# Reviewing a nanobody against a Pseudooceanicola polyketide cyclase

The starting design is a 114-residue nanobody that sits across the β-strands of its target, a polyketide cyclase from Pseudooceanicola. Every structure and binding outcome here is a computer prediction rather than a measurement.

Target sequence: MGGFADTFVTRVPGQVPLSDYVAAFYTSPVFKAERLILRLAGHPSTDDDAIAVAQGTKDRFAIWRDPIRTQTELLMQEASGATASWFMVEPGSEETTLYFGSHVRPRADGSGMPFLFKVLAGFHNVYSHALLSAAARRLRAM

Starting nanobody: QVQLVESGGGLVQAEGSLRLSCLVSGDISSNYVIGWYRQAPGKQREFVARIEPDGSIVYADSVRGRFTISKDNSKKTLYLQMGSLQPEDTAVYYCRLLDFLSYWGQGTQVTVSS

Predicted structure:
């Protein structure tokens, strides 16, 4: 199936539960830029919404819904199926490994050119690295 | 879908060596994490070694210096060369691929006798 899906990994000191990781991710300055765009498109969200989803007390915010959650993993899905985000924590003795997976599926009609898919894949990679890095910085400042 | 098939386990004497293989089939992303985990009887599954998307290799402290992870992209195979094996290394060893989601193999038993 076409599209782009990638997994990104980093490490932070200490024991970090899934809820703290997801909260830091969804409230990071980088992700807040996306939330601003979504707000202007009619899908507002607050930091309280994002934290509640991270804690498992709410099942949606903005365009994201239908969480599938375990103690260490969260999959958030966009209603149309065009995007999904996967989060995992893997605590070690002195640090926690953080995983972020992202999936963007092109439109089924193949409307994108091959060059456009390459540009979107490159942006996706850079953006995904920035998202994970921003979440890690927030966790280290806690 | 993605399938992972481990092989190479068996019974070996302490201080011996084994090489595990994991054949990866199916469509995988361009940016993934792949590695080995193990589960001893009555214990939780634990990390052993992984290869990250940039080619970086990370080992658990308990195996560093004794185990070597590698992959052969042309054969779509992940390897774990295990040396200086001790009874504490006895476990079912699992191959794991973190592509967008997490995929596990069925496991291969390694038993180290004293």
């Amino acid at each position: 199936m076409g599209g782009f899906a990638d997994t990104f990994v980093t490490r932070v000191p200490g024991q970090v539960p899934l809820s703290d990781y997801v909260a830091a991710f969804y409230t990071s300055p980088v992700f807040k830029a996306e939330r601003l765009i979504l707000r202007l498109a009619g899908h507002p969200s607050t930091d309280d919404d994002a934290i509640a989803v991270a804690q498992g007390t709410k099942d949606r915010f903005a365009i994201w819904r239908d969480p599938i959650r375990t103690q260490t993993e969260l999959l958030m899905q966009e209603a149309s199926g065009a995007t999904a985000s996967w989060f995992m924590v893997e605590p070690g003795s002195e640090e926690t490994t953080l995983y972020f997976g992202s999936h963007v599926r092109p439109r089924a009609d193949g409307s994108g050119m091959p060059f456009l898919f390459k540009v979107l894949a490159g942006f996706h990679n850079v953006y995904s690295h920035a998202l994970l890095s921003a979440a890690a910085r927030r966790l280290r400042a806690m | 879908q993605v399938q992972l098939v481990e092989s190479g386990g068996g019974l070996v004497q302490a201080e011996g060596s084994l090489r595990l293989s994991c054949l990866v089939s199916g469509d995988i992303s361009s940016n993934y994490v792949i590695g080995w985990y193990r589960q001893a009887p009555g214990k939780q599954r634990e990390f052993v070694a992984r290869i990250e998307p940039d080619g970086s290799i990370v080992y658990a402290d308990s195996v560093r210096g004794r185990f070597t992870i590698s992959k052969d992209n042309s054969k779509k195979t992940l390897y774990l060369q295990m040396g200086s094996l001790q009874p504490e290394d006895t476990a079912v060893y699992y191959c794991r691929l973190l592509d967008f989601l997490s995929y596990w193999g069925q496991g291969t038993q390694v038993t180290v006798s004293s």

Residues are numbered sequentially along each chain, not by an antibody scheme. CDR1 lies along target Ala5, Asp6 and Thr7, while CDR3 covers a largely hydrophobic patch around target Leu75, Trp86, Met88 and Tyr99. Salt bridges join binder Arg50 to target Glu90, binder Glu52 to target Arg11, and binder Arg96 to target Glu73 and Glu90. All swaps are in the binder, each made on the working design, the best so far.

## Round 1: tyrosine in place of Phe100

In CDR3, Phe100 rests against target Ala5, Leu75, Ala84 and Gly101 through His103, and its backbone hydrogen-bonds to target Thr7. The variant outperforms the start in silico and becomes the working design. Tyr100 settles against target Leu75, Trp86 and His103. Its hydroxyl may favor a less buried position for the ring, beside the target's aromatic residues.

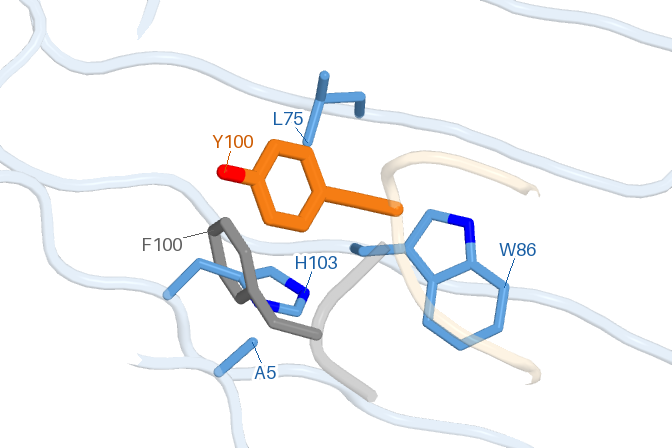
Tyrosine (orange) in place of Phe100 (gray, overlaid on the new pose), with target Ala5, Leu75, Trp86 and His103 in blue. Here and below, any dashes link polar atoms that lie close in one sampled model; the text counts only contacts that most of the models share.

## Round 2: lysine in place of Tyr32

Tyr32, in CDR1, has no lasting contact with the target. The swap underperforms the working design in silico and is dropped. Lys32 hydrogen-bonds to the backbone of target Ala5, but binder Ser29 and Asn31 lose hydrogen bonds to target Asp6 and Thr7, possibly a poor trade.

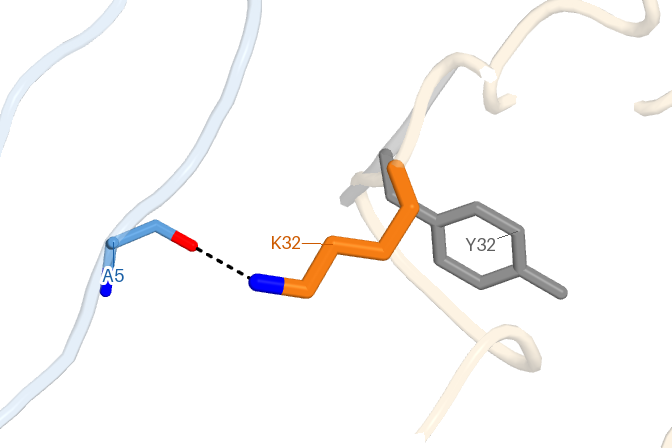
Lysine in place of Tyr32, beside target Ala5.

## Round 3: tryptophan in place of Asp99

CDR3's Asp99 only grazes target Thr7, Trp86 and His103. Tryptophan outperforms it in silico and is kept. Trp99 lies against target Ala5 and hydrogen-bonds to that residue's backbone, while its own backbone bonds to target Thr7. These hydrogen bonds may matter more than the added bulk.

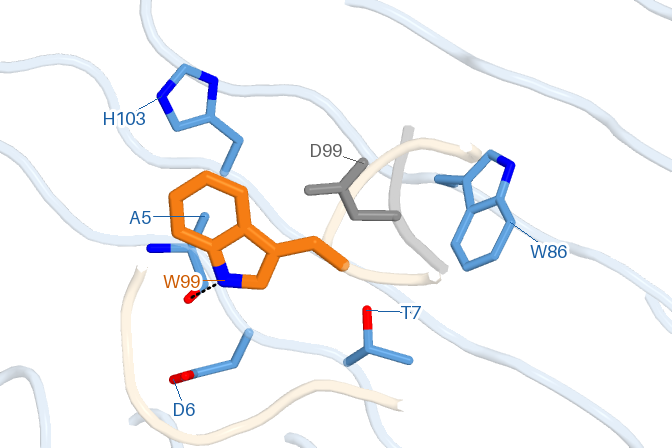
Tryptophan in place of Asp99, with target Ala5, Thr7, Trp86 and His103.

## Round 4: threonine in place of Ile57, aspartate in place of Trp99, methionine in place of Ser102

Ile57 in CDR2 makes no steady contact, Trp99 holds target Ala5 and Thr7, and Ser102 in CDR3 brushes target Glu73 and Trp86. Together the swaps outperform the working design in silico, and all carry forward.

Met102 packs against target Ile68, Glu73 and Trp86, while Thr57 stays unengaged and Asp99 gives up tryptophan's hold. Methionine's reach is a plausible contributor, though this round cannot separate the swaps.

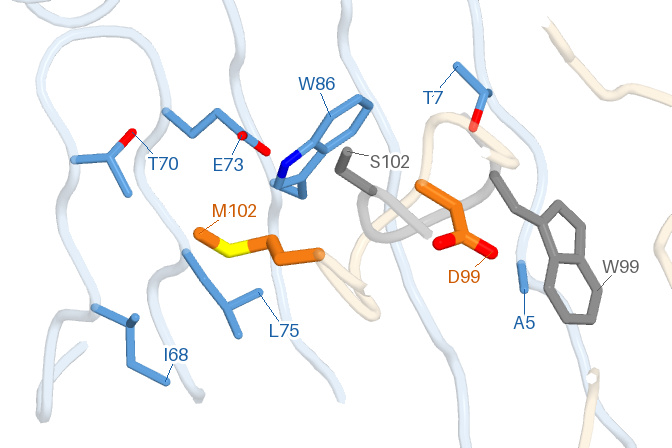
Methionine in place of Ser102 and aspartate in place of Trp99, with target Ala5, Thr7, Ile68, Glu73 and Trp86.

## Round 5: glycine in place of Ser30, lysine in place of Tyr32, methionine in place of Leu98

In CDR1, Ser30 skims target Asp6 and Tyr32 has no steady partner. CDR3's Leu98 sits on target Met88 and Tyr99, its backbone bonded to target Thr7. In silico, the combination outperforms the working design and replaces it.

Met98 keeps leucine's contacts and adds target Trp86, Lys32 bonds to the backbone of target Ala5, and binder Asn31 gains target Phe8 and Asn125. Gly30 has no steady contact but may let the loop resettle. Lysine alone underperformed earlier, so it either depends on context or is offset by the other swaps.

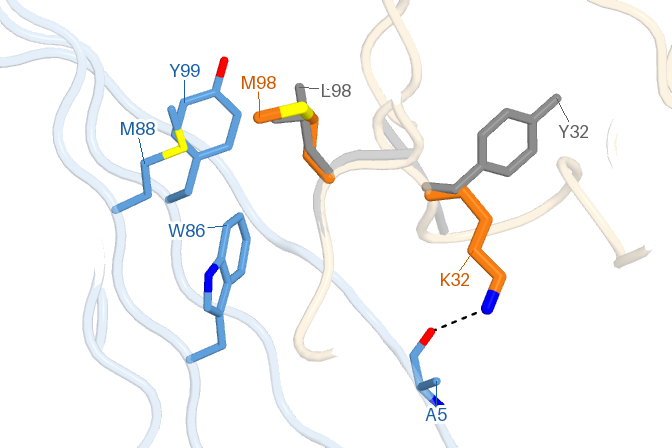
Methionine in place of Leu98 and lysine in place of Tyr32, with target Ala5, Trp86, Met88 and Tyr99.

## Round 6: leucine in place of Arg50

Arg50 in CDR2 pairs with target Glu90 and hydrogen-bonds to target Thr97 and Tyr99, though it lies near the like-charged target Arg11. Leucine underperforms by a wide margin in silico and is discarded. The nanobody can no longer be placed reliably, suggesting that arginine's polar network outweighs any repulsion.

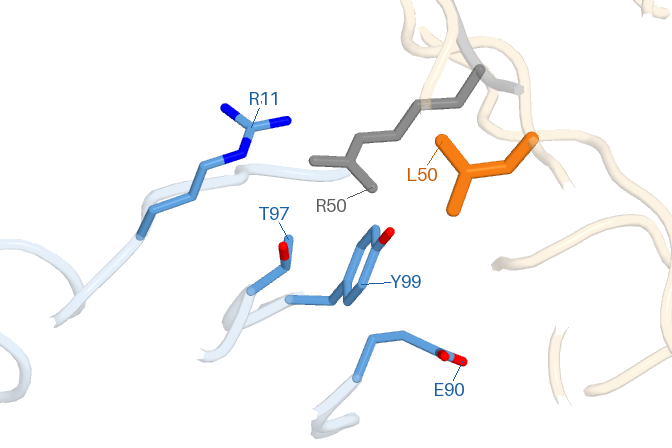
Leucine in place of Arg50, with target Arg11, Glu90, Thr97 and Tyr99.

## Round 7: threonine in place of Pro53, tyrosine in place of Arg96, histidine in place of Tyr100

CDR2's Pro53 grazes target Thr7 and Val9, and CDR3's Arg96 pairs with target Glu73. Tyr100 rests on target Ala5, Trp86 and His103, hydrogen-bonding to the last. The set underperforms heavily in silico, so the working design stands. No dependable pose emerges. Removing the salt bridge may contribute, but the blame cannot be divided here.

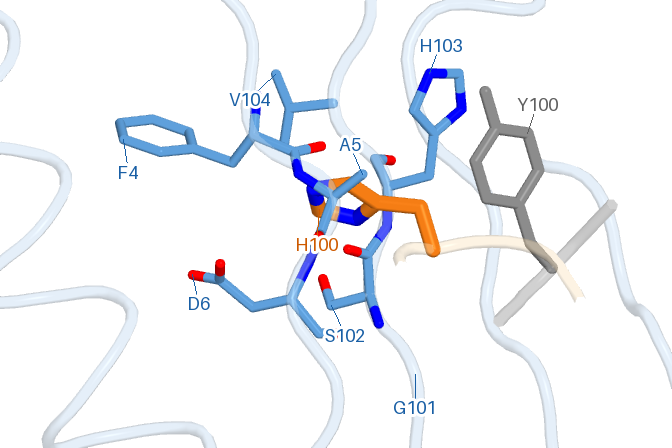
Histidine in place of Tyr100, overlaid on the earlier pose, with target Ala5 and His103.

## Round 8: arginine in place of Lys32

Lys32 hydrogen-bonds to the backbone of target Ala5. Arginine roughly ties with it in silico, and lysine stays. Arg32 leans on target Ala5 instead, and binder Asn31 loses target Phe8 and Asn125, which suggests those contacts are dispensable or compensated.

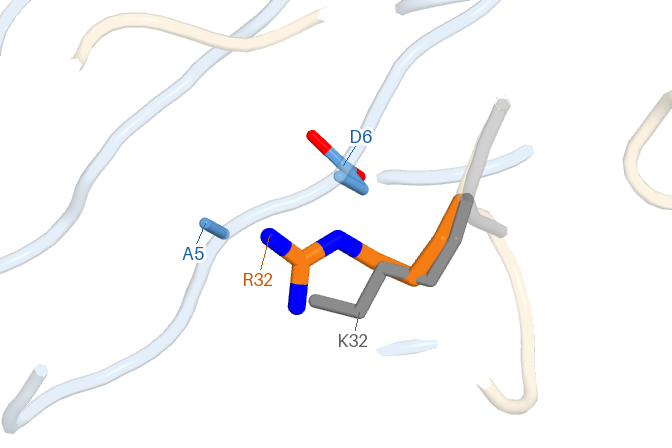
Arginine in place of Lys32, with target Ala5 and Asp6.

## Round 9: tyrosine in place of Asp99

Asp99 makes only glancing contact with target Thr7 and Trp86. In silico, tyrosine greatly underperforms and is rejected. It reaches target Ala5 without tryptophan's hydrogen bonds, while binder Tyr100 loses that same residue and binder Met98 loses target Met88. The ring may be displacing its neighbors.

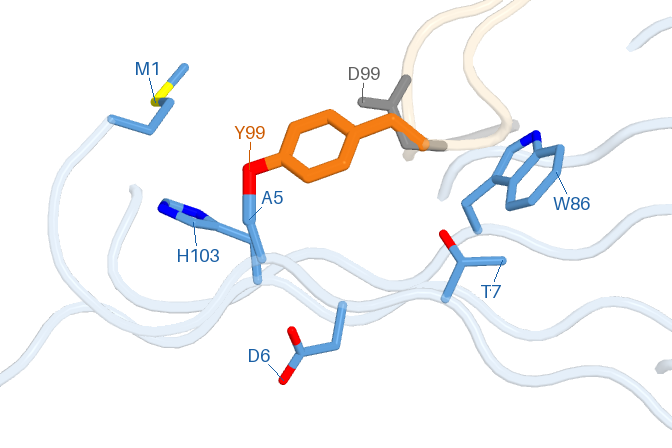
Tyrosine in place of Asp99, with target Ala5, Thr7, Trp86 and His103.

## Round 10: serine in place of Met102

Met102 lies across target Ile68, Glu73 and Trp86. Going back to serine underperforms sharply in silico, so methionine remains. Ser102 scarcely reaches target Glu73 and Trp86. This lone swap isolates methionine's value, which probably comes from covering that patch with a long nonpolar chain.

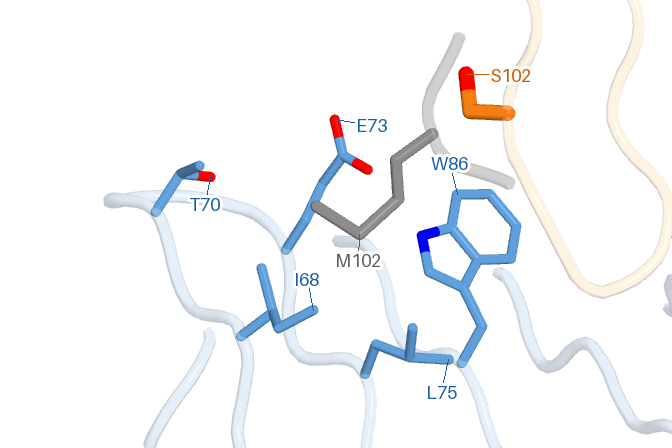
Serine in place of Met102, with target Ile68, Glu73 and Trp86.

## Round 11: glutamate in place of Lys32, aspartate in place of Glu52, tyrosine in place of Asp99

Lys32 bonds to target Ala5, CDR2's Glu52 touches target Val9 and pairs with target Arg11, and Asp99 brushes target Thr7 and Trp86. The variant severely underperforms in silico and is set aside. Its placement is uncertain, leaving no contacts to interpret. Tyr99 was already costly alone, so the other swaps cannot be judged.

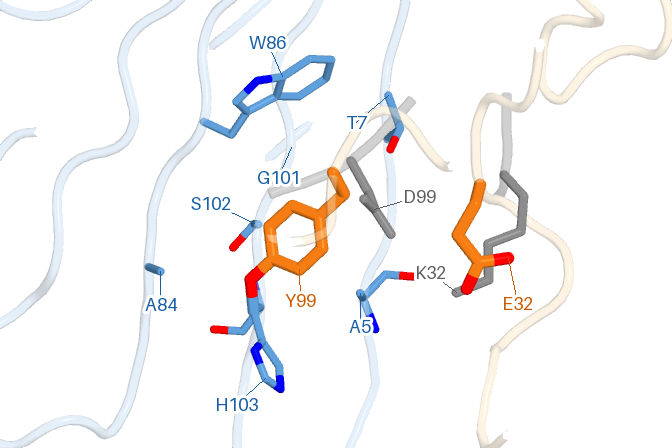
Tyrosine in place of Asp99 and glutamate in place of Lys32, with target Ala5, Thr7, Trp86 and His103.

## Round 12: glutamate in place of Arg96, tyrosine in place of Asp99, leucine in place of Met102

Arg96 pairs with target Glu73, Asp99 skims target Thr7 and Trp86, and Met102 covers target Ile68, Glu73 and Trp86. This trio underperforms by a large margin in silico and is not kept. No reliable pose is found. Glu96 could repel target Glu73, although Tyr99 confounds that reading.

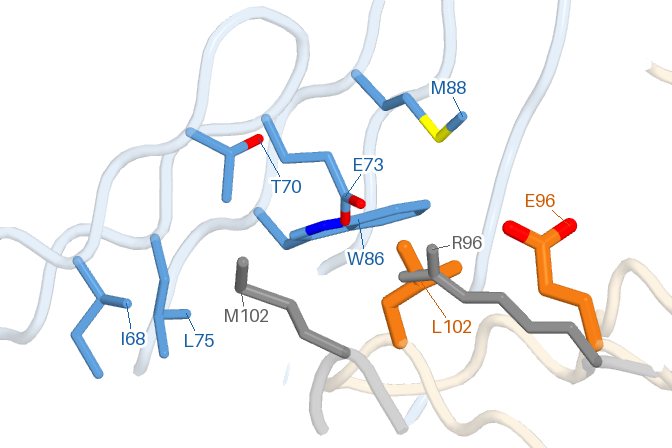
Leucine in place of Met102 and glutamate in place of Arg96, overlaid on the earlier pose, with target Ile68, Glu73, Trp86 and Met88.

## Round 13: leucine in place of Met102

Met102 packs against target Ile68, Glu73 and Trp86. Leucine underperforms in silico, less severely than serine, and is dropped. It touches the same residues, so the contacts do not explain the loss. Methionine's flexible, unbranched chain may simply fit better.

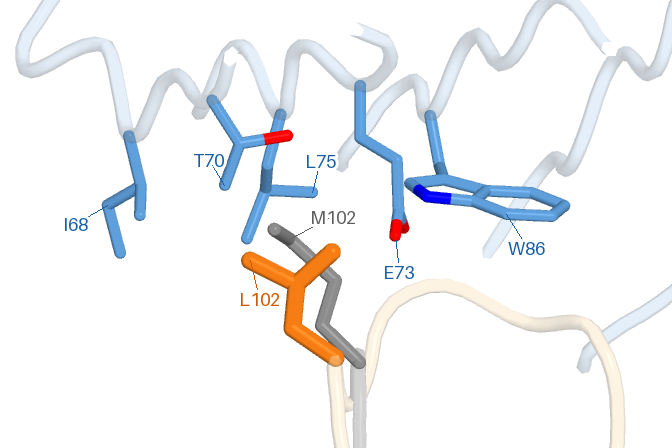
Leucine in place of Met102, with target Ile68, Glu73 and Trp86.

## Round 14: leucine in place of Asp99

Asp99 sits just within reach of target Thr7 and Trp86. The swap underperforms in silico, leaving the working design unchanged. Leu99 gains packing against target Ala5, which leaves the decline unexplained; nonpolar contact alone seems insufficient here.

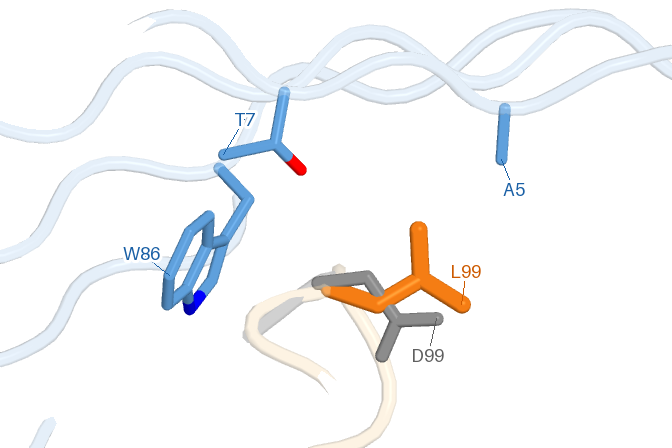
Leucine in place of Asp99, with target Ala5, Thr7 and Trp86.

## Round 15: tyrosine in place of Arg96

Arg96 forms a salt bridge with target Glu73. Tyrosine underperforms drastically in silico and is discarded. The complex has no trustworthy pose, consistent with the charge pair anchoring CDR3 in a way a neutral ring cannot.

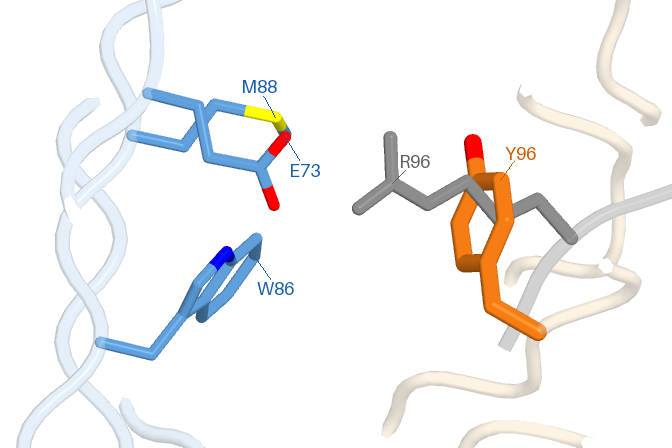
Tyrosine in place of Arg96, with target Glu73, Trp86 and Met88.

## Round 16: histidine in place of Val33

CDR1's Val33 nestles among target Thr7, Val9 and Tyr99. In silico, histidine underperforms greatly, so valine stays. His33 keeps target Thr7 and Val9 but loses target Tyr99, and binder Asn31 loses its packing and its backbone bond to target Thr7. The larger, polar ring probably pries the loop off the strand.

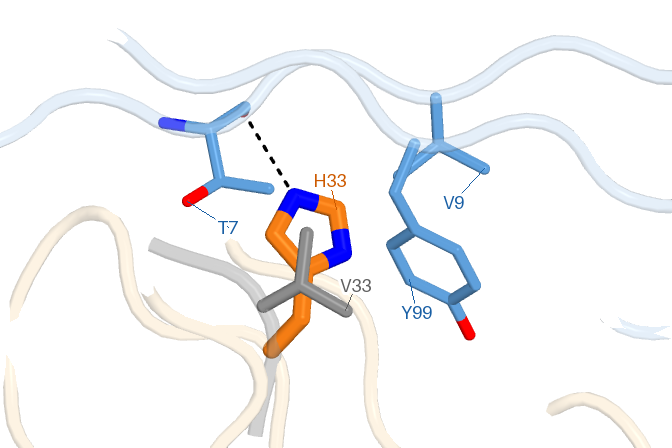
Histidine in place of Val33, with target Thr7, Val9 and Tyr99.

## Round 17: glutamate in place of Asn31, alanine in place of Val33, tryptophan in place of Arg96

Asn31 rests on target Asp6 and Phe8 and bonds to target Thr7 and Asn125. Val33 meets target Thr7, Val9 and Tyr99, and Arg96 pairs with target Glu73. The combination heavily underperforms in silico and is rejected. With no credible pose, the cause is open: repulsion from target Asp6, thinner packing and the missing salt bridge could each contribute.

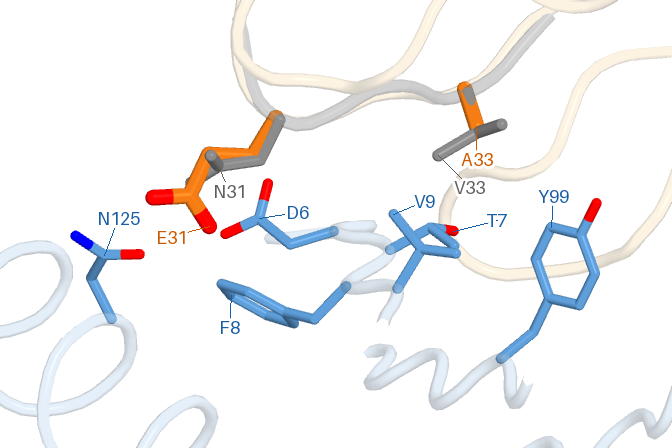
Glutamate in place of Asn31 and alanine in place of Val33, overlaid on the earlier pose, with target Asp6 through Val9, Tyr99 and Asn125.

## Round 18: proline in place of Asp99

Asp99 lightly touches target Thr7 and Trp86. Proline underperforms steeply in silico and is not adopted. It packs against target Ala5, Trp86 and His103, but binder Tyr100 loses its hydrogen bond to target His103. Proline's rigid backbone may distort CDR3.

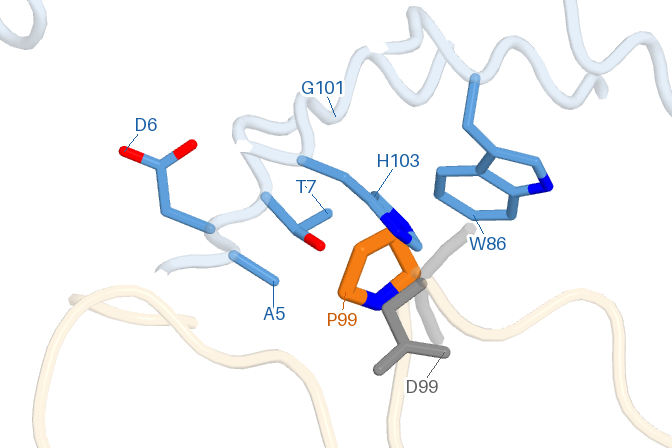
Proline in place of Asp99, with target Ala5, Thr7, Trp86 and His103.

## The final design and what the target wants

The best design comes from round 5 and carries Gly30, Lys32, Thr57, Met98, Tyr100 and Met102. It far outperforms the start in silico, with a confidently predicted interface.

Final nanobody: QVQLVESGGGLVQAEGSLRLSCLVSGDISGNKVIGWYRQAPGKQREFVARIEPDGSTVYADSVRGRFTISKDNSKKTLYLQMGSLQPEDTAVYYCRLMDYLMYWGQGTQVTVSS

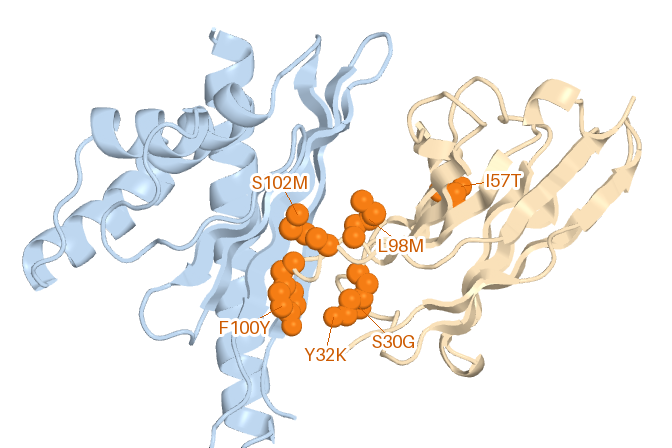
The final complex, with the target pale blue, the binder pale orange and side chains that differ from the start as orange spheres.

The predictions favor charged anchors around a hydrophobic center. Binder Arg50 and Arg96 pair with target Glu90 and Glu73, and every replacement tried is very costly. Around target Trp86, binder position 102 prefers methionine to leucine and especially to serine, while position 100 prefers tyrosine to phenylalanine. Compact, nonpolar Val33 appears to keep CDR1 against the target strand. Binder Asn31, Glu52 and Met98 also line the interface, though none is tested alone.

The predictions argue against removing either arginine, putting a bulky polar ring at binder position 33, or adding packing for its own sake at binder position 99. Tryptophan helps there in an earlier design, where it also hydrogen-bonds, but in the final loop aspartate outperforms tyrosine, leucine and proline in silico.